The binder covers a mixed surface on a GIY-YIG nuclease family protein from Bradyrhizobium barranii: a short helix, the strand leading toward it, an exposed phenylalanine between the two, and neighboring loops rich in charged side chains. The binder is a 122-residue nanobody, numbered sequentially along its chain rather than by an antibody scheme. All structures and outcomes here are computed predictions, with no experimental check.

Target sequence: MSADWSRRFLPPVREHRQLYVIQDPGSGFLKIGKAFDPEGRLSQFQTGTPHQLTIVHTHCCEDDAEAPALEPMVHRILAEHRVRGEWFNVTLDQAKAAIAQARAQLFR

Starting nanobody: QVQLVESGGGVVQAGGSLRLSCAASGSTFGINAMAWYRQAPGNVRRLVAAISVARGKINYEDSVRGRFTISRDNAENTVSLQMNSLKPEDTAIYYCNVEVEDLPRGFSYDSWGQGTQVTVSS

Structure prediction before any mutation:
Amino acid sequence: MSADWSRRFLPPVREHRQLYVIQDPGSGFLKIGKAFDPEGRLSQFQTGTPHQLTIVHTHCCEDDAEAPALEPMVHRILAEHRVRGEWFNVTLDQAKAAIAQARAQLFR
Amino acid sequence: QVQLVESGGGVVQAGGSLRLSCAASGSTFGINAMAWYRQAPGNVRRLVAAISVARGKINYEDSVRGRFTISRDNAENTVSLQMNSLKPEDTAIYYCNVEVEDLPRGFSYDSWGQGTQVTVSS
């Protein structure tokens, strides 16, 4: 068991921009983007559709520069499947694989 | 497109206070988050504080927590940074940043201010 006093000295919570994957069940497409507040971004998109959008994945970035670097790499890897903007006709497994590939390239 | 106008920088003695302000104009509907970054000489630009539009979620860099306060005025699309108990280590160019969604085109981008100098003397 961890000691209770350690909670008093935990580093402040740090939130970086995250890479997110949002699913639209109506179309089946995934949006792959970055945001400081992915849940706030979801609510912004939700007003445009009766289908309940969901965040199906977030990649926890190690610093604030990671998501801006990864996002264009992921979009390039998935470019053949682009529908419009940051929307792609891919499965979640394909999106996660693209994120892993981009991250491996970024941190070689 | 979003344009940013920063103000409030200057020179103060250690222990003093400054308030930075940044007004966003143009296509502001898609702004998701507003932030302040800073860049000290010889260093990379680093996040100081951020606030989200939809939920008011706030984050601070550890070294400024408890001394700096980020706030946002919804009516004016203005983000402010109240900087108290300033230290020489806070000397930097401070940049306003907004994270913007281009809803019609379905992609996001950042917009940056020109930067304002803050100098804290011993």

At the start, binder Ala33, Ala50 and Ser52 surround target Phe36, while CDR2 residues Arg55 and Lys57 pair with target Asp37 and Glu15. In CDR3, Glu99, Glu101 and Asp110 meet the target's basic Arg41, Lys31 and Arg17. Each mutant is built on, and compared with, the best design so far, called the template.

Incorporating N32G and E99V is predicted to reduce affinity sharply. Binder Glu99 forms a salt bridge with target Arg41 and a hydrogen bond to the backbone of target Phe36, and valine can do neither. Gly32 also gives up most of the CDR1 contact with target Arg41, so that arginine loses partners in both loops.

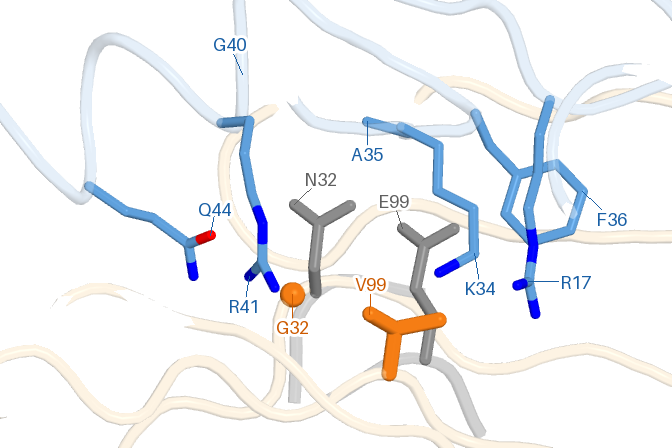
E99V and N32G near target Arg17, Phe36, Arg41 and Gln44, with old side chains gray, new ones orange and target residues blue. These views use one predicted model apiece and draw its polar contacts as dashes; the discussion ignores those that don't recur across predictions.

R105T with S108D yields a binder expected to grip the target about as firmly as the template, which stays in place. Binder position 105 is marginal either way. Asp108 gains salt bridges to target Lys34 and Arg41 but lies near target Glu71 and Glu86, so attraction and repulsion may cancel.

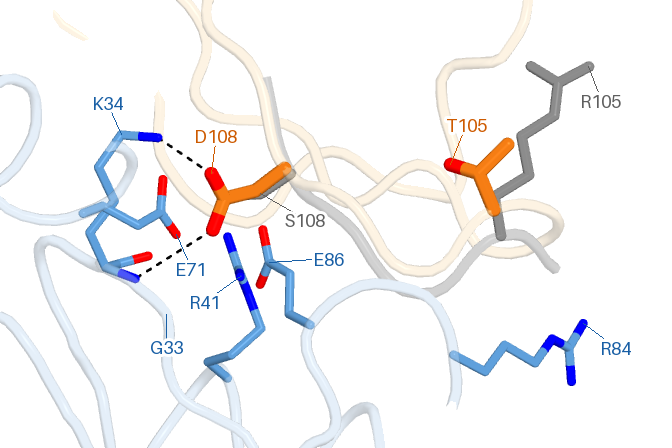
S108D and R105T with target Lys34, Arg41, Glu71, Arg84 and Glu86.

Computationally, the mutant carrying A54V and L103F binds more favorably than the template and replaces it. Val54 in CDR2 keeps the contact with target Gly40 and extends to Gln44, while Phe103 in CDR3 touches target Gln44 as well as Phe45. Both larger nonpolar side chains cover more of the helix, a plausible source of the gain.

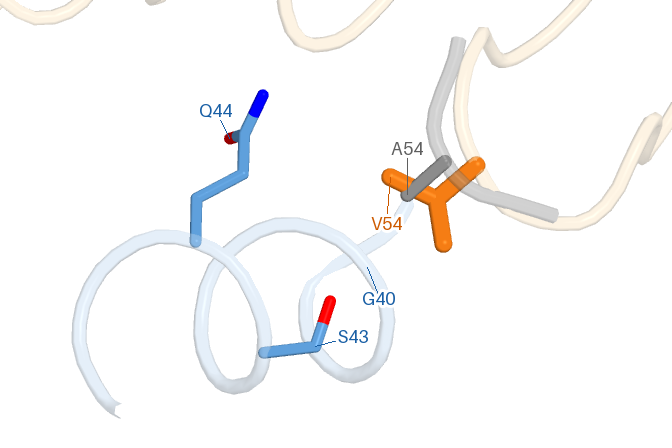
A54V beside target Gly40, Ser43 and Gln44.

Against this template, the A50E, R55N mutant roughly ties on predicted affinity and is not retained. Binder Glu50 stays against target Phe36 and adds a salt bridge to Arg17, whereas Asn55 reduces the salt bridge with target Asp37 to a hydrogen bond. One ion pair may simply offset the other.

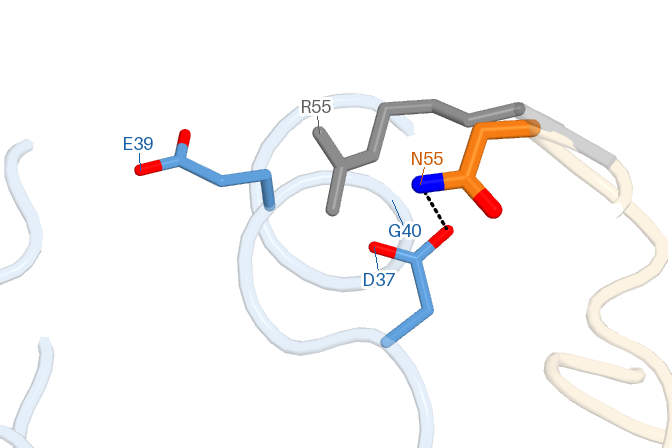
R55N with target Asp37, Glu39 and Gly40.

With N32Q, S52L, E101Y and F107R, modelled affinity rises, and this mutant becomes the template. Binder Gln32 hydrogen-bonds to target Arg41 and Gln44, and Leu52 offers target Phe36 a nonpolar neighbor at the cost of a hydrogen bond to Asp37. Tyr101 lies against target Arg41 and Phe45 and hydrogen-bonds to Lys31, giving up salt bridges but removing a negative charge near target Glu86. Arg107 only grazes that glutamate.

The nanobody also settles differently, bringing in its framework: Arg45 pairs with target Asp64, Arg46 pairs with target Glu15, and Tyr37 hydrogen-bonds to the backbone of that glutamate. No single edit can be credited.

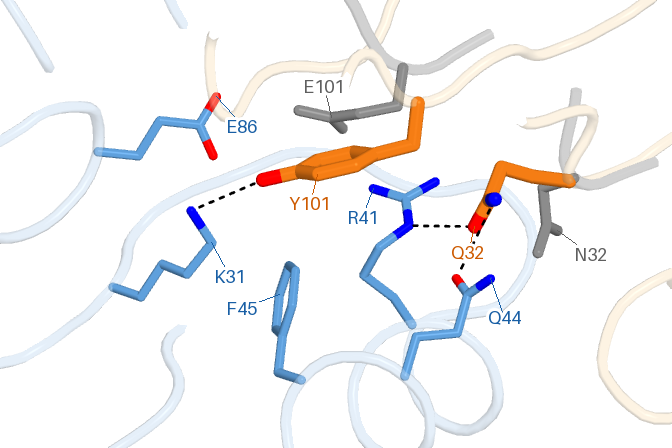
E101Y and N32Q with target Lys31, Arg41, Gln44, Phe45 and Glu86, the old binder laid onto the new pose.

The Q32D, Y101E mutant is predicted to bind more weakly than the template. Binder Asp32 trades hydrogen bonds with target Arg41 and Gln44 for ones to the backbone of Phe36 and Asp37. Glu101 regains a salt bridge to target Lys31, along with the unfavorable proximity to Glu86. The nanobody moves, and the framework contacts just gained are lost.

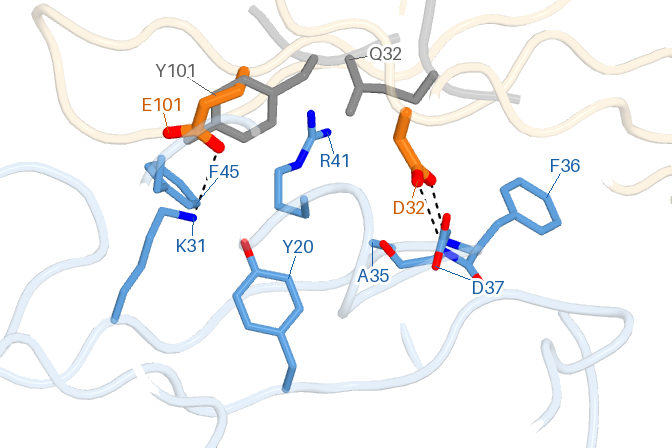
Y101E and Q32D with target Lys31, Phe36, Asp37, Arg41 and Phe45.

Incorporating R55H, N97W, Y101Q and G106Q is expected to weaken binding greatly, and no reliable placement is found for the mutant. In the template, binder Arg55 pairs with target Asp37, Asn97 hydrogen-bonds to target Arg17, and Tyr101 rests against target Arg41 and Phe45. All are changed at once, so the cause cannot be assigned.

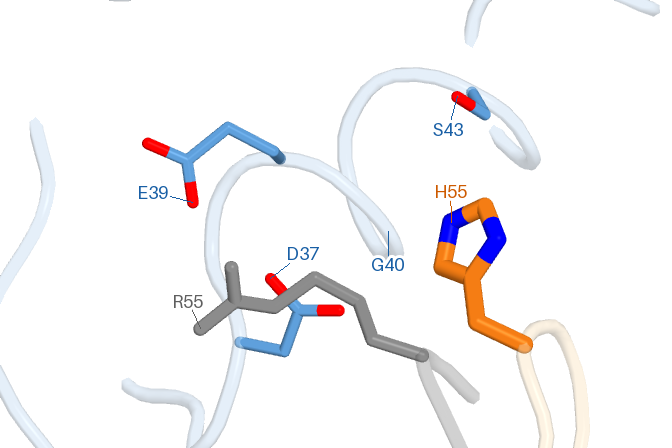
R55H with target Asp37, Glu39, Gly40 and Ser43.

Combining A33S, N59S, Y101Q and S108N yields a binder predicted to hold the target far less firmly, again without a dependable binding geometry. The edits put a polar group where the template meets target Phe36, remove the ring beside target Phe45, and alter binder residues that touch target Val13 and the Lys34 backbone. Y101Q recurs here but is not isolated.

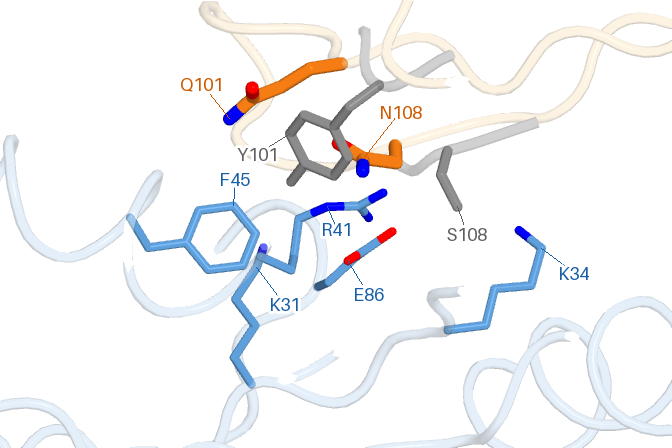
S108N and Y101Q with target Lys31, Lys34, Arg41, Phe45 and Glu86.

Computationally, the mutant carrying A33N, V54N, G106F and Y109R binds much less favorably than the template. Binder Phe106 reaches target Arg84 and Trp87, and Asn33 still touches target Phe36, but Asn54 largely leaves the helix and Arg109 finds no lasting partner. The nanobody reorients, and its Tyr37 and Arg46 lose their bonds to target Glu15. The new aromatic contact apparently does not compensate.

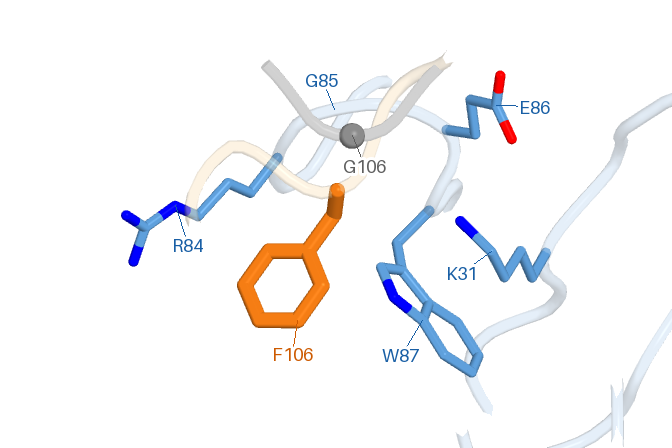
G106F with target Lys31, Arg84, Gly85, Glu86 and Trp87.

Against the template, the R55K, D110G mutant loses heavily on predicted affinity and cannot be placed with confidence. Lysine preserves the positive charge that binder Arg55 presents to target Asp37, whereas glycine removes the carboxylate that pairs with target Arg17. Chemistry makes D110G the likelier cause, though neither edit is tested alone.

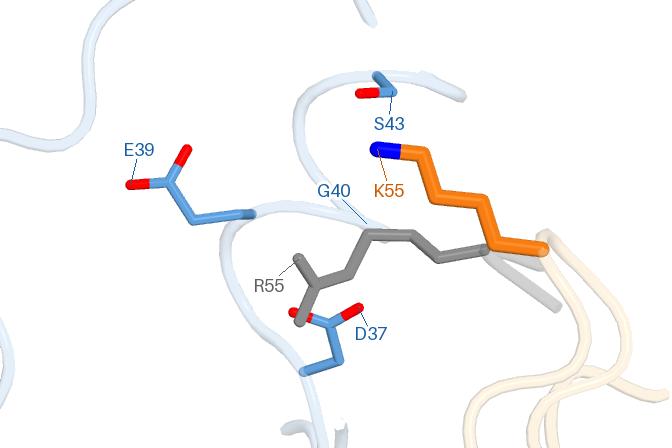
R55K with target Asp37, Glu39, Gly40 and Ser43.

With Y101S and D110L, computed affinity falls steeply, and the binding mode is left uncertain. Serine is too small to cover target Arg41 and Phe45 as binder Tyr101 does, and leucine cannot pair with target Arg17. CDR3 probably loses its hold at both sites.

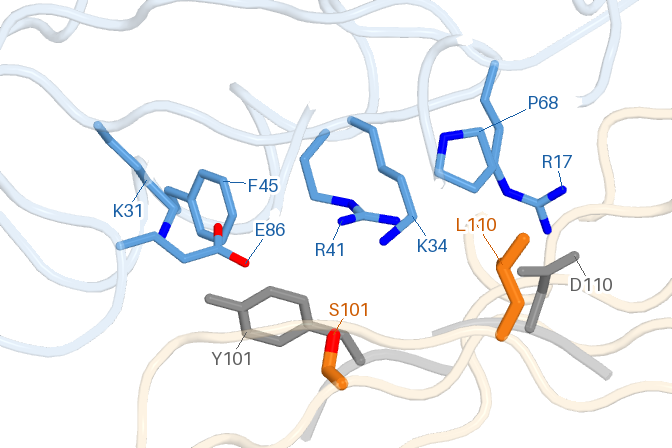
D110L and Y101S with target Arg17, Lys31, Arg41, Phe45 and Glu86.

The Y101E, R107S mutant is expected to show much weaker binding than the template. Binder Glu101 forms salt bridges with target Lys31 and Arg41, and Ser107 touches target Gly85 and Glu86. However, the acid again sits near target Glu86, and the framework bonds to target Glu15 and Asp64 disappear. Added ion pairs at one site need not improve the whole interface.

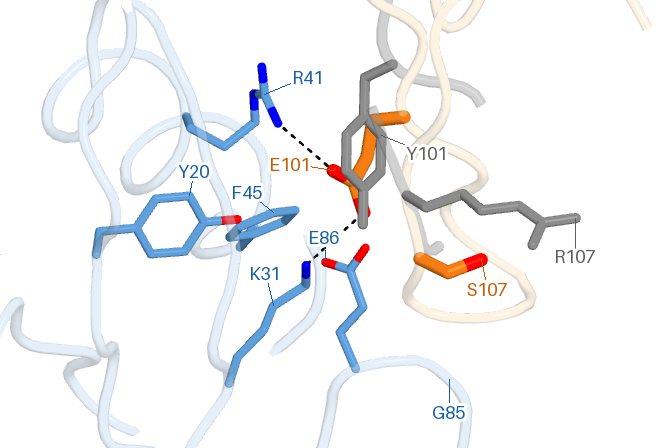
Y101E and R107S with target Lys31, Arg41, Phe45, Gly85 and Glu86.

Incorporating Y101L and D110E is predicted to cut affinity substantially. Binder Leu101 still touches target Arg41 and Phe45, and Glu110 keeps the salt bridge with target Arg17. The evident loss is the tyrosine's hydrogen bond to target Lys31, and the contacts do not explain so large a drop.

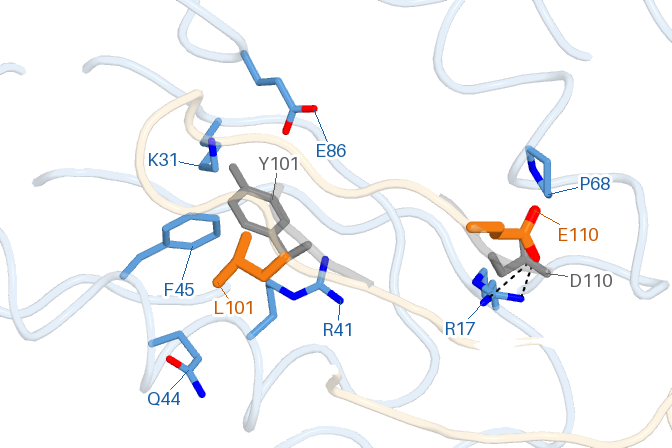
Y101L and D110E with target Arg17, Lys31, Arg41 and Phe45.

L52S with F103S yields a binder modelled to grip less firmly than the template. Binder Ser52 recovers its hydrogen bond to target Asp37, but Ser103 loses touch with the target, leaving Gln44 without the ring beside it. The framework bonds to target Glu15 and Asp64 also vanish, suggesting that the bulkier side chains help support that arrangement.

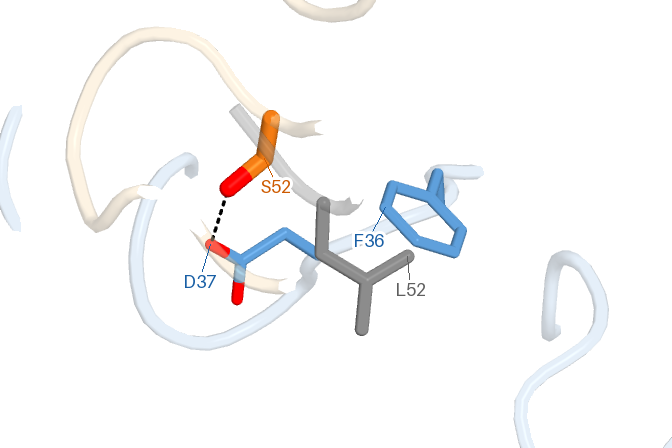
L52S with target Phe36 and Asp37.

Computationally, the mutant carrying L52G, Y101E, F103D and S108D binds far less favorably than the template. Binder Gly52 scarcely reaches target Phe36, and Asp103 has no stable partner. Glu101 and Asp108 both pair with target Arg41, but Asp108 lies near target Glu86, and the repositioned nanobody loses its framework salt bridges. Extra acids seem a poor substitute for nonpolar bulk here.

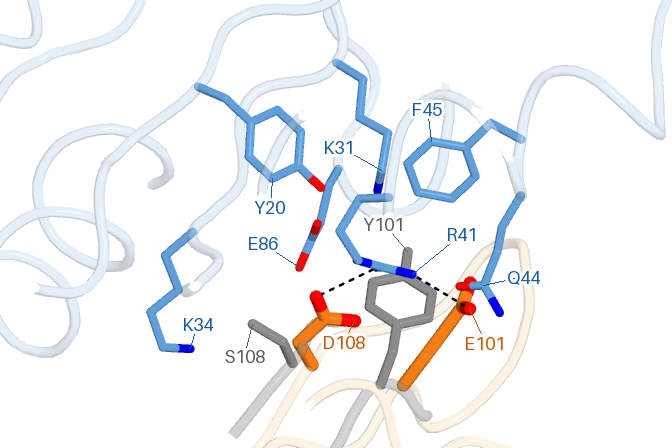
S108D and Y101E with target Lys31, Lys34, Arg41, Phe45 and Glu86.

Against the template, the E99W, G106D mutant loses by a wide margin on predicted affinity, and no trustworthy complex emerges. Binder Gly106 has only slight contact with target Lys31 and Glu86, whereas Glu99 sits among target Arg17, Ala35, Phe36 and Arg41. A bulky, uncharged tryptophan probably suits this basic site poorly, consistent with the earlier mutant containing E99V.

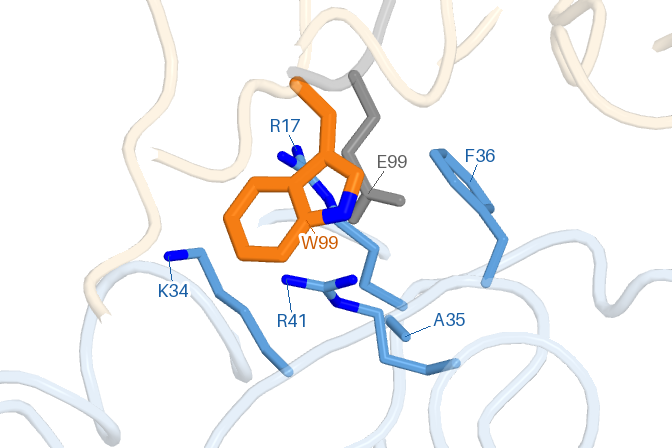
E99W with target Arg17, Lys34, Ala35, Phe36 and Arg41.

With Y101F and D110R, expected affinity drops markedly, and the mutant has no well-defined position on the target. Phenylalanine keeps the ring but lacks the hydroxyl that bonds to target Lys31. Arginine at binder position 110 would face target Arg17 with a like charge, probably the more disruptive change.

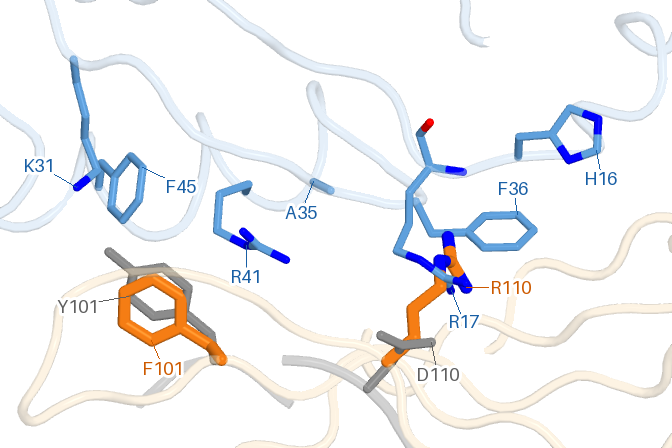
D110R and Y101F with target Arg17, Lys31, Arg41 and Phe45, the mutant laid onto the earlier design's pose.

The G30N, G106D mutant is predicted to bind more strongly than the template, and both edits are kept. Binder position 30 makes no lasting target contact before or after. Asp106 forms a salt bridge with target Lys31, lies against Gly85 and Glu86, and hydrogen-bonds to the Glu86 backbone, despite that residue's like charge. Binder Glu99 also gains a salt bridge to target Arg17, and Phe103 reaches target Phe45. The contacts point to G106D, although it is not isolated, and its presence here suggests that E99W drove the earlier loss.

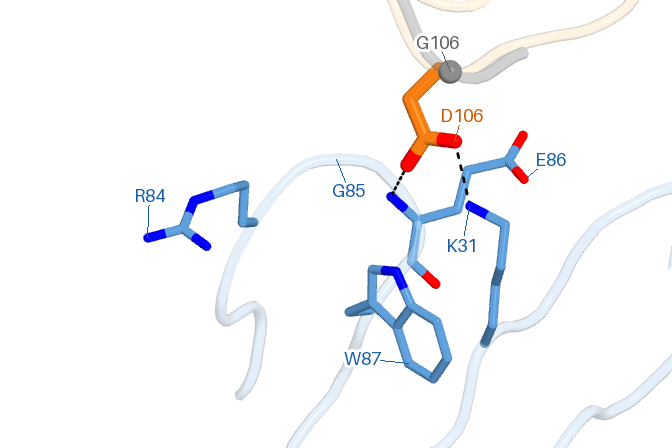
G106D with target Lys31, Arg84, Gly85, Glu86 and Trp87.

This mutant is the best design overall. It carries G30N, N32Q, S52L, A54V, E101Y, L103F, G106D and F107R, has a confidently modelled interface, and is predicted to bind far better than the starting nanobody.

Final nanobody: QVQLVESGGGVVQAGGSLRLSCAASGSTFNIQAMAWYRQAPGNVRRLVAAILVVRGKINYEDSVRGRFTISRDNAENTVSLQMNSLKPEDTAIYYCNVEVYDFPRDRSYDSWGQGTQVTVSS

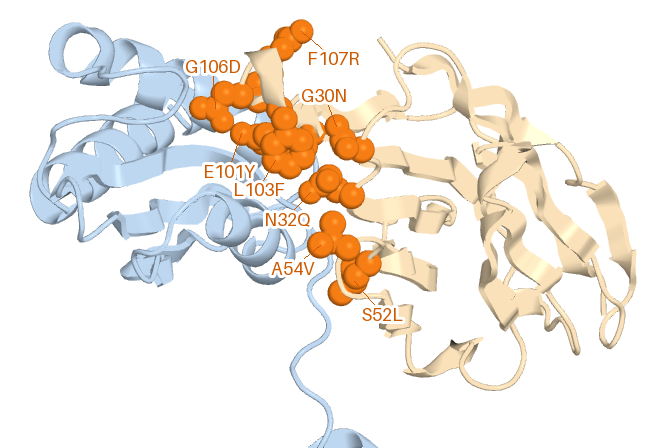
The final complex, with the target pale blue, the binder pale orange and the side chains that differ from the start as orange spheres.

The predictions favor a binder that combines nonpolar cover with precisely placed charges, although every mutant carries several edits and individual preferences remain inferences. Target Phe36 is enclosed by binder Ala33, Leu47, Ala50 and Leu52. The target helix, from Gly40 to Phe45, suits binder Val54, aromatic rings at 101 and 103, and hydrogen bonds from Gln32. Target Arg17, Arg41 and Lys31 call for acids at binder positions 99, 106 and 110. Binder Arg55 complements target Asp37 and Glu39, though asparagine is tolerated there alongside A50E, and framework Arg45 and Arg46 pair with target Asp64 and Glu15.

The predictions disfavor removing the acid at binder position 99 or 110, shrinking 52 and 103 together, and replacing Tyr101, since every mutant that gives up this tyrosine fares worse. They also caution against adding salt bridges near target Glu86 at the expense of helix coverage or the framework contacts.